# Side-chain swaps in a minibinder against a cupin domain

The target is a cupin type-2 domain-containing protein, a member of a family built around a small β-barrel. The site takes in a strand near its C-terminus, a neighbouring sheet surface with aromatic and aliphatic side chains, and the loops around them.

Target sequence: MTELLSTQRTYDAESLVRFSNEKAIVTEIAITPHSSIAVWGVRPGQQVPAHTHPDGQDTWIMVRGELTYYLGDGQKKVISAGQIDVAEPLQVHGAINEGTEDAVFLSIYSAPTLKVIPATP

Starting minibinder, 68 residues: MRVTIDAKMSREKLEELLEELEEPMKPFEVMQTVLAFVNKNYEPDATTWYELIFERDENGLARFVKVN

Co-folded model of the target and the binder:
């Protein structure tokens, strides 16, 4: 029997992030029993469409560039490197890159099950 | 990780979406694929909600199981 276990505890989001000309790309970094951590690469004009999670908190941490975040009910805010958005269960979140440079953000989804409900910005 | 995604669309669009989900992919890639599809193919008059259910396979990928 072969045991394939990762003992890695530290990660470099910038070395893991990937981009595509077709759409924003999510790259899984780590899955724990309580949360999932991923990095997103978002080129100009691309988006992560608005949605909610009924079962978990989704924390987005800007690493590089800026994004126009959807906050729900037509509310939007430009978020840049160093800023954090916390979407509680059922809070609308999503983002679009309306700038001219690549954007990178981390997401930490805090639930063991991924349930998604598409929403309007 | 178990994945479920709710989406409102016509049956015709659901069938097109399921073709894009034929190959297993990472859970958050499923999420982005469905969200991008719904956004691109928005149908304001659709009234039927579907629940798309995925289970994680032995390789850690979300495989489509069924629609409710």
């Amino acid at each position: 029997m072969t045991e394939l276990l990762s003992t890695q505890r530290t990660y470099d989001a910038e070395s893991l992030v990937r981009f595509s000309n077709e759409k924003a790309i999510v790259t899984e970094i780590a899955i724990t029993p309580h949360s999932s951590i991923a990095v997103w690469g978002v080129r100009p004009g691309q988006q992560v469409p608005a949605h909610t999670h009924p079962d978990g908190q989704d924390t987005w941490i800007m690493v590089r560039g800026e994004l126009t975040y959807y906050l729900g009910d037509g509310q939007k805010k430009v978020i840049s490197a160093g800023q954090i958005d916390v979407a509680e269960p059922l809070q609308v979140h999503g983002a679009i890159n309306e700038g001219t440079e690549d954007a990178v953000f981390l997401s930490i989804y805090s639930a063991p099950t991924l349930k998604v409900i598409p929403a309007t910005p | 990780m178990r994945v479920t995604i709710d989406a409102k669309m016509s049956r015709e669009k659901l069938e097109e979406l399921l073709e894009e989900l034929e190959e297993p992919m990472k859970p958050f890639e499923v999420m982005q694929t469905v969200l991008a599809f719904v956004n691109k193919n928005y149908e304001p008059d659709a009234t039927t909600w579907y629940e798309l259910i995925f289970e994680r396979d032995e390789n850690g990928l979300a495989r489509f199981v069924k629609v409710n």

All structures and binding outcomes described here are computed predictions, and none has been measured.

In the starting model, the binder's first strand pairs with the target, forming backbone hydrogen bonds from Arg2, Thr4 and Asp6 to the target's Leu114 and Val116. The binder's second helix lies across the adjoining surface, where Phe28, Met31, Gln32 and Leu35 meet target residues including Val26, Trp40, Pro49 and His51. Each mutant is made from the running best, initially this design, and compared with it.

## Ala36Asn

Summary for Ala36Asn: a large improvement in predicted binding. Alanine at this position on the second helix only grazes the target's Pro49. Asparagine is longer and polar, and it also brushes the target's Lys23 and Gln47. Nearby, the binder's Gln32 moves its hydrogen bond from the backbone of target Gln47 to that of target Ala24.

An amide may suit this polar rim better than a methyl group does, although such light contacts do not fully explain so large a gain. The swap is carried forward.

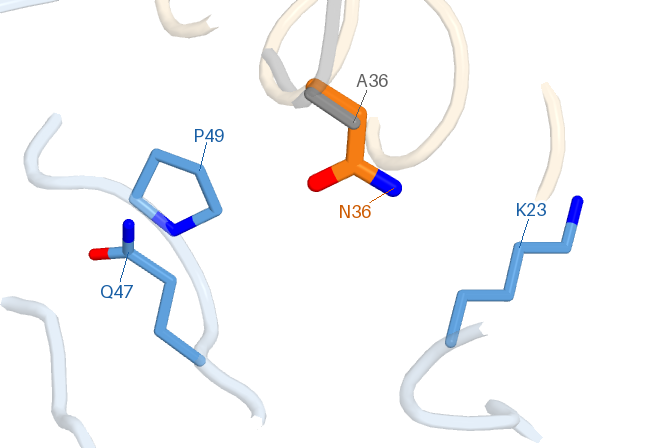
Ala36Asn, with the old side chain in gray, the new one in orange, and the target's Lys23, Gln47 and Pro49 in blue. Here and below, any dashes link polar atoms that lie close in one sampled model; the text counts only contacts that most of the models share.

## Glu15Arg

With Glu15Arg in place, the modelled binder plausibly binds the target about as well as before. Position 15 lies on the first helix, and neither side chain keeps any lasting contact with the target. That probably explains why even a charge reversal has so little effect. Glu15 stays.

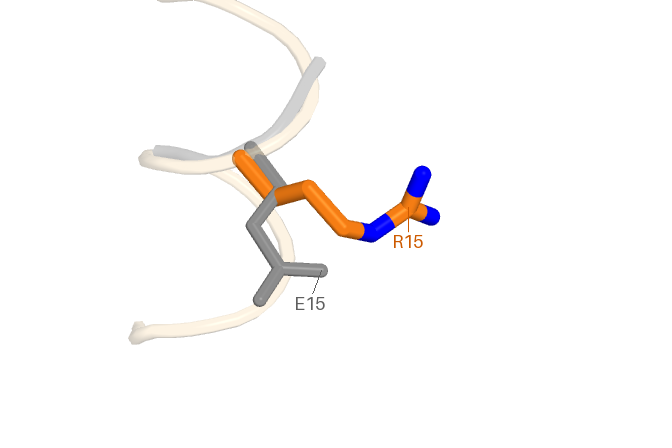
Glu15Arg, with no target residue near enough to be drawn.

## Met1Phe

According to the prediction, the Met1Phe mutant binds the target far worse than the running best. The N-terminal methionine rests against the target's Tyr109 and Leu114, whereas phenylalanine lies against Thr113. The neighbours suffer too: binder Arg2 loses its contact with target Thr113 and its backbone hydrogen bond to Leu114, and binder Val3 comes away from that same leucine.

A rigid ring seemingly cannot settle where the flexible methionine does, which loosens the start of the strand pairing. Added contacts from the binder's Phe28 and Leu35 do not compensate, and Met1 stays.

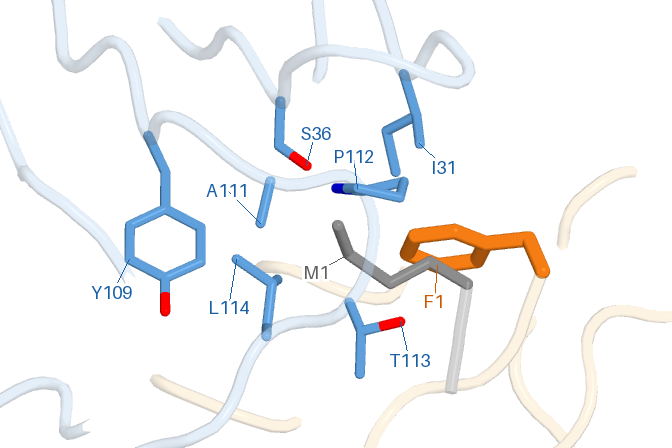
Met1Phe among target residues including Tyr109, Pro112, Thr113 and Leu114.

## Arg2Glu

With Arg2Glu in place, the binder appears to match the running best in predicted binding. This residue, just ahead of the first strand, keeps its backbone hydrogen bond to the target's Leu114. It gives up its contact with target Thr113, which the binder's Met1 now touches. The position seems to contribute mainly through its backbone, whatever its charge. The swap is not kept.

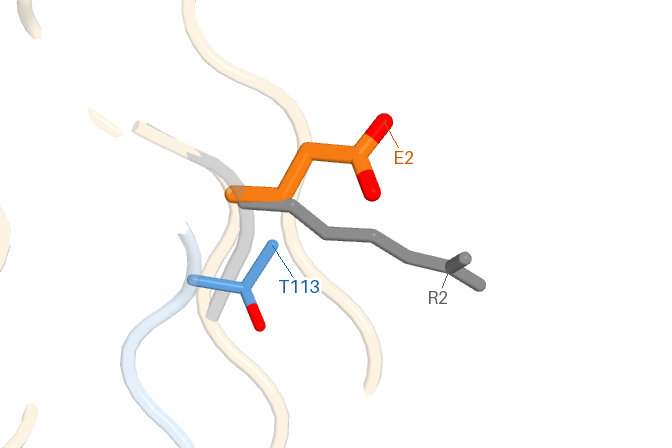
Arg2Glu beside the target's Thr113.

## Phe28Ile

Summary for Phe28Ile: a predicted setback. From the second helix, the phenylalanine ring spans the target's Val26, Ser36, Tyr109 and Leu114. Isoleucine retains only Val26 from that group and picks up Trp40.

The binder's Gln32 and Leu35 gain contacts with target Val26 and Val116 respectively, but a shorter, branched side chain probably cannot cover this broad, largely hydrophobic patch as the ring does. Phe28 stays.

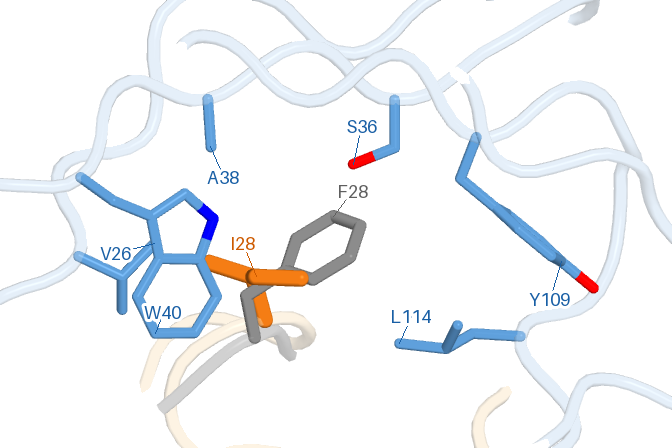
Phe28Ile with the target's Val26, Ser36, Ala38, Trp40, Tyr109 and Leu114.

## Lys26Pro

With Lys26Pro in place, the binder is expected to bind the target far worse. Lysine, in the loop leading into the second helix, lies against the target's Glu28, which proline hardly reaches. Farther away, binder Met1 loses target Tyr109, and binder Ala7 loses target Pro118.

Removing a positive charge beside a glutamate may be part of the cost, and proline's restricted backbone may also alter how the binder sits. This mutant cannot separate those effects. Lys26 stays.

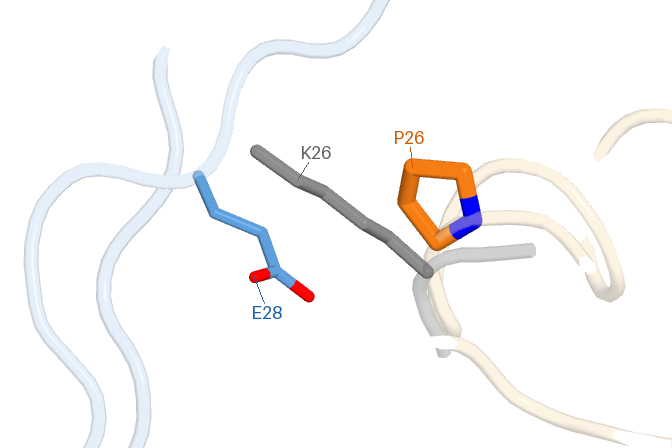
Lys26Pro next to the target's Glu28.

## Gln32Leu

According to the prediction, the Gln32Leu mutant binds the target better than the running best. Glutamine, in the middle of the second helix, leans on the target's Trp40 and hydrogen-bonds to the backbone of Ala24. Leucine cannot form that bond, but it nestles against Ala24, Trp40 and Val48.

These surroundings are mostly nonpolar. Burying a hydrocarbon side chain there is likely worth more than the hydrogen bond of an amide that must shed water to enter. Leu32 joins Asn36 in the running best.

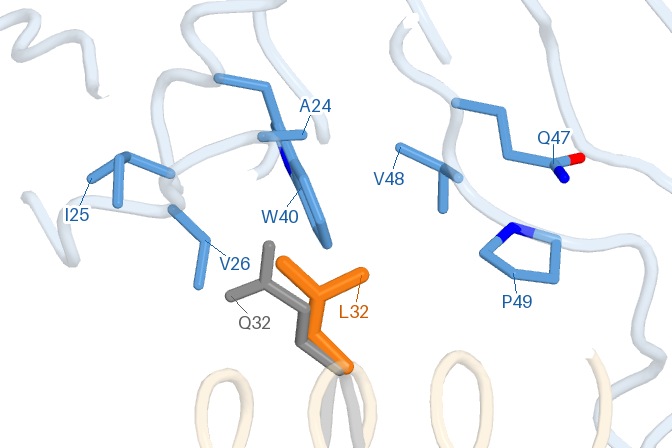
Gln32Leu among target residues including Ala24, Trp40, Gln47 and Val48.

## Asn39Asp

With Asn39Asp in place, the modelled binder appears level with the running best. Both side chains, late in the second helix, touch the target's Pro49, and aspartate adds a hydrogen bond to Gln47. At the edge of an interface, water competes for such bonds, which may be why this one brings no clear benefit. Asn39 stays.

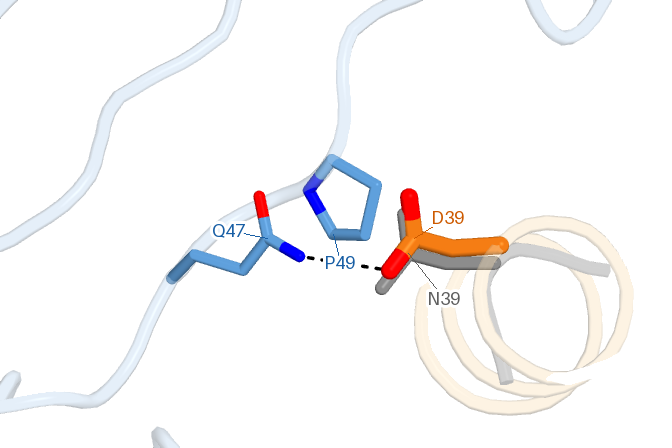
Asn39Asp beside the target's Gln47 and Pro49.

## Thr4Ile

Summary for Thr4Ile: an improvement in computed binding. This first-strand position keeps its backbone hydrogen bonds to the target's Leu114 and Val116, and isoleucine adds contact with Thr113 and Lys115.

Like threonine, isoleucine branches at the β-carbon, a shape well suited to strands. Its larger nonpolar surface probably lets it cover the carbon-rich parts of those target side chains without disturbing the pairing. Ile4 is carried forward with Leu32 and Asn36.

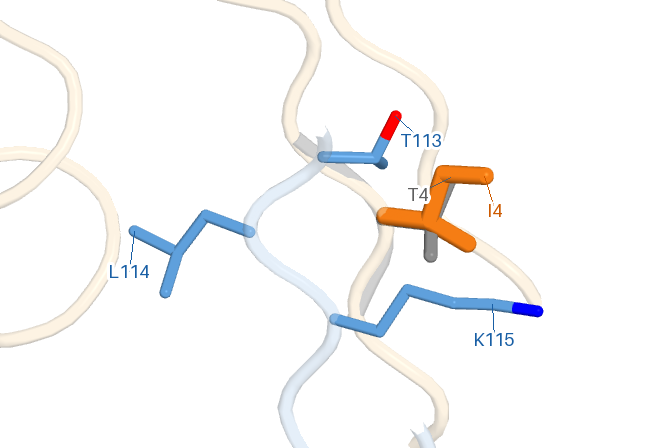
Thr4Ile alongside the target's Thr113, Leu114 and Lys115.

## Leu35Phe

With Leu35Phe in place, the binder is expected to bind much more weakly. Leucine on the second helix sits among the target's Pro49, His51 and Pro118. Phenylalanine keeps these partners and reaches Val116, and new contacts appear elsewhere, including binder Phe28 with target Trp40.

However, the binder's Ala7, Phe28 and Met31 lose the target's Pro118, Ser36 and Leu114 respectively. The ring may be too bulky for this spot, shifting the rest of the interface to make room. Leu35 stays.

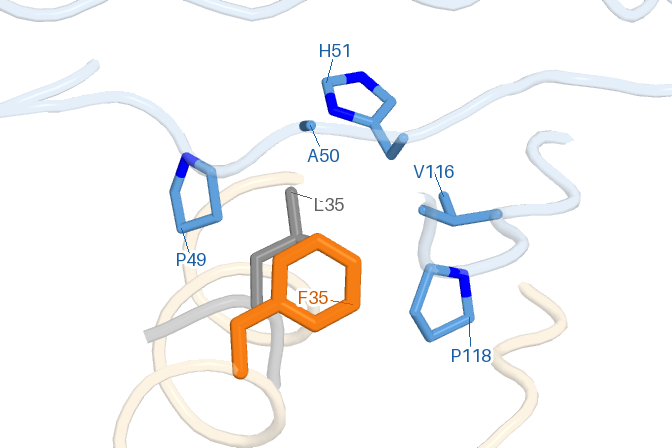
Leu35Phe with the target's Pro49, Ala50, His51, Val116 and Pro118.

## Leu35Tyr

According to the prediction, the Leu35Tyr mutant binds far worse than the running best. It cannot be placed reliably on the target, so there are no new contacts to interpret. Tyrosine would bring both an aromatic ring and a hydroxyl group to the space by target Pro49, His51 and Pro118. Crowding is a reasonable guess, consistent with the phenylalanine result. The swap is dropped.

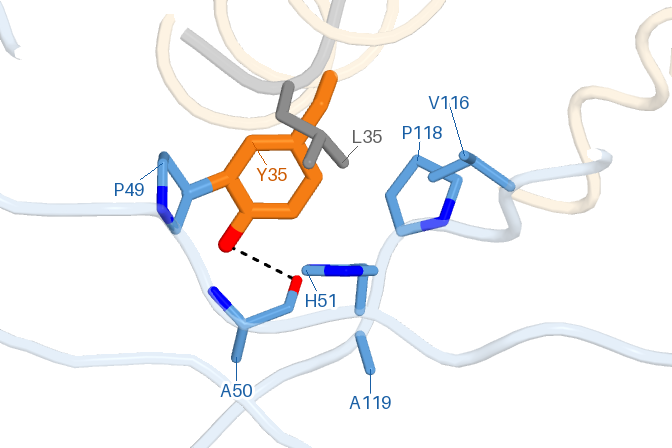
Leu35Tyr with target residues including Pro49, His51, Val116 and Pro118.

## Leu35Gly

With Leu35Gly in place, the modelled binder appears to underperform the running best by a wide margin. Glycine leaves the target's His51 and Pro118 and only skims Pro49. Binder Met31 loses target Leu114, and binder Asn39 loses Pro49, while new contacts from the binder's Ile5, Lys26 and Phe28 fail to offset the change.

Glycine probably leaves a gap and may also destabilize the helix. Together with the aromatic swaps, this suggests that the position needs a side chain of about leucine's size. Leu35 stays.

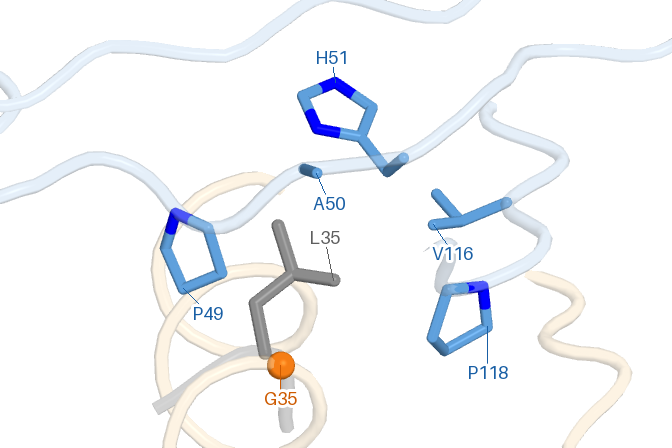
Leu35Gly facing the target's Pro49, Ala50, His51, Val116 and Pro118.

## Arg2Glu on the Thr4Ile + Gln32Leu + Ala36Asn background

Summary for Arg2Glu on this background: a neutral change in predicted binding. This time glutamate preserves both the contact with target Thr113 and the backbone hydrogen bond to Leu114. A similar outcome in two settings supports the view that the backbone matters more here than the charge. Arg2 stays.

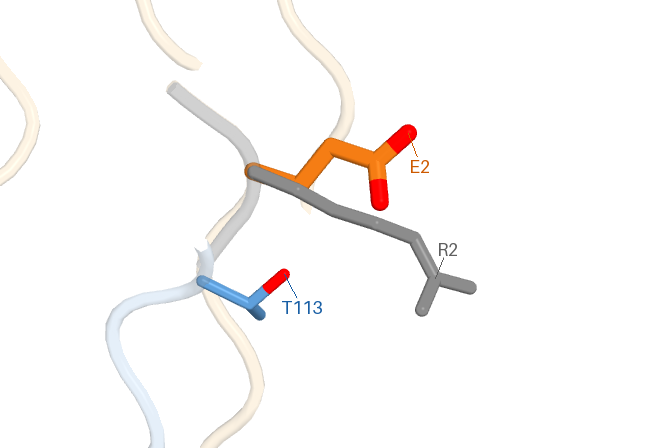
Arg2Glu next to the target's Thr113.

## Ile5Leu

With Ile5Leu in place, the binder is predicted to bind the target far worse. Both isomers touch the target's Val116 from the first strand, but binder Met1 loses target Thr113, and binder Ala7 loses target Pro118.

The contacts at position 5 itself do not explain so large a drop. Moving the branch away from the β-carbon may weaken the strand or change its fit against the rest of the binder, which would agree with losses on either side of the swap. Ile5 stays.

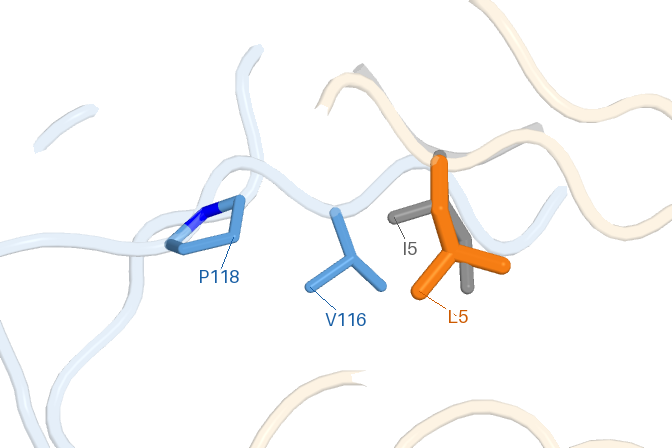
Ile5Leu near the target's Val116 and Pro118.

## Leu32Phe

According to the prediction, the Leu32Phe mutant binds about as well as the running best. The ring keeps leucine's contacts with the target's Ala24, Trp40 and Val48 and adds Pro49, while its helix neighbour Met31 loses target His51. This patch seems to accept either hydrophobic side chain, with no net reward for extra bulk. Leu32 stays.

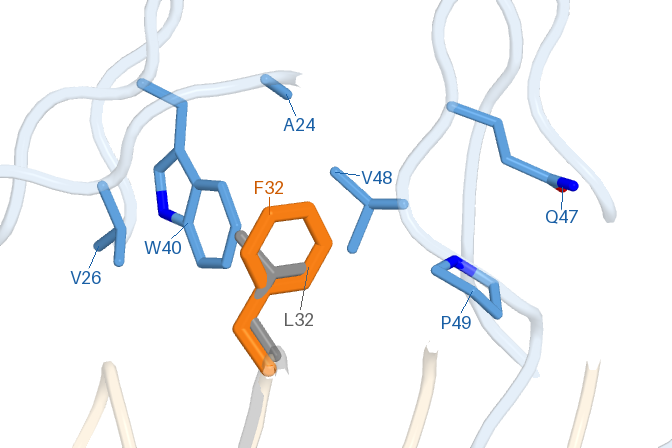
Leu32Phe among target residues including Ala24, Trp40, Val48 and Pro49.

## Ile5Phe

With Ile5Phe in place, the binder appears to underperform the running best in predicted binding. Phenylalanine still meets the target's Val116 and extends to Pro118, so lost contact is not an evident cause. Like leucine, it lacks β-branching, which may be what this strand position needs. Size alone is a poor explanation, since the larger ring costs less than leucine does. The swap is not kept.

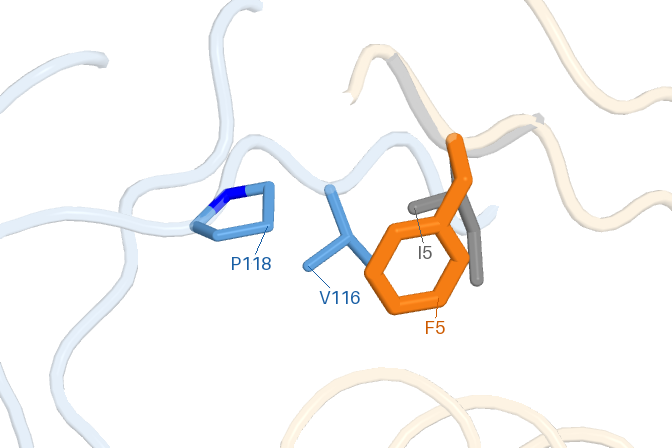
Ile5Phe beside the target's Val116 and Pro118.

## Val3Lys

Summary for Val3Lys: a large predicted setback. Valine in the first strand rests on the target's Leu114, whereas the mutant yields no trustworthy bound arrangement. A long, charged side chain probably suits that nonpolar neighbour poorly and may unsettle the strand pairing, though no contacts are available to confirm this. Val3 stays.

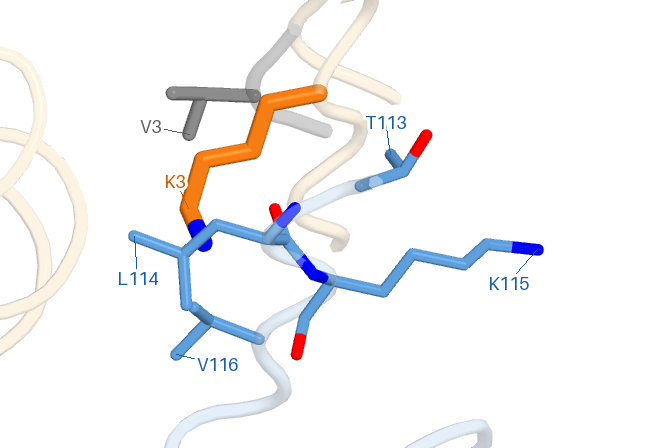
Val3Lys laid onto the earlier design's pose, with the target's Thr113, Leu114, Lys115 and Val116.

## Thr4Ile + Gln32Leu + Ala36Asn

The best design of the series carries Thr4Ile + Gln32Leu + Ala36Asn. It is predicted to bind far better than the starting design, and its interface is modelled with confidence.

Final sequence: MRVIIDAKMSREKLEELLEELEEPMKPFEVMLTVLNFVNKNYEPDATTWYELIFERDENGLARFVKVN

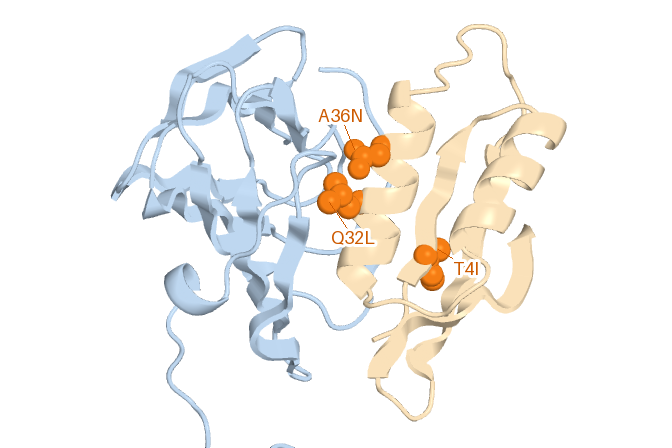
The whole final complex, with the target in pale blue, the binder in pale orange, and the side chains changed by Thr4Ile + Gln32Leu + Ala36Asn as orange spheres.

## What this target wants from a binder

The predictions favor a binder strand that pairs with the backbone of the target's Leu114 and Val116 and carries nonpolar, β-branched side chains, here Val3, Ile4 and Ile5. Ahead of it, they prefer a flexible methionine to phenylalanine at position 1, near target Tyr109, while position 2 accepts either arginine or glutamate.

On the binder's second helix, they favor hydrophobic side chains sized to each patch: an aromatic ring at 28 against target Val26, Tyr109 and Leu114, leucine or phenylalanine at 32 against target Trp40 and Val48, and leucine at 35 among target Pro49, His51 and Pro118. Binder Met31 also lies in this core but is untested. At the margins, asparagine is strongly preferred to alanine at binder position 36, as is lysine to proline at 26, beside the target's Glu28.

The swaps to avoid, on these predictions, are aromatic rings or glycine at binder position 35, leucine or phenylalanine at 5, lysine at 3, phenylalanine at 1, isoleucine at 28 and proline at 26. The charge changes tried at 2, 15 and 39 offer no clear gain. An added contact is not enough by itself: the predictions favor side chains that fit their patch while leaving the strand pairing and the helix contacts intact.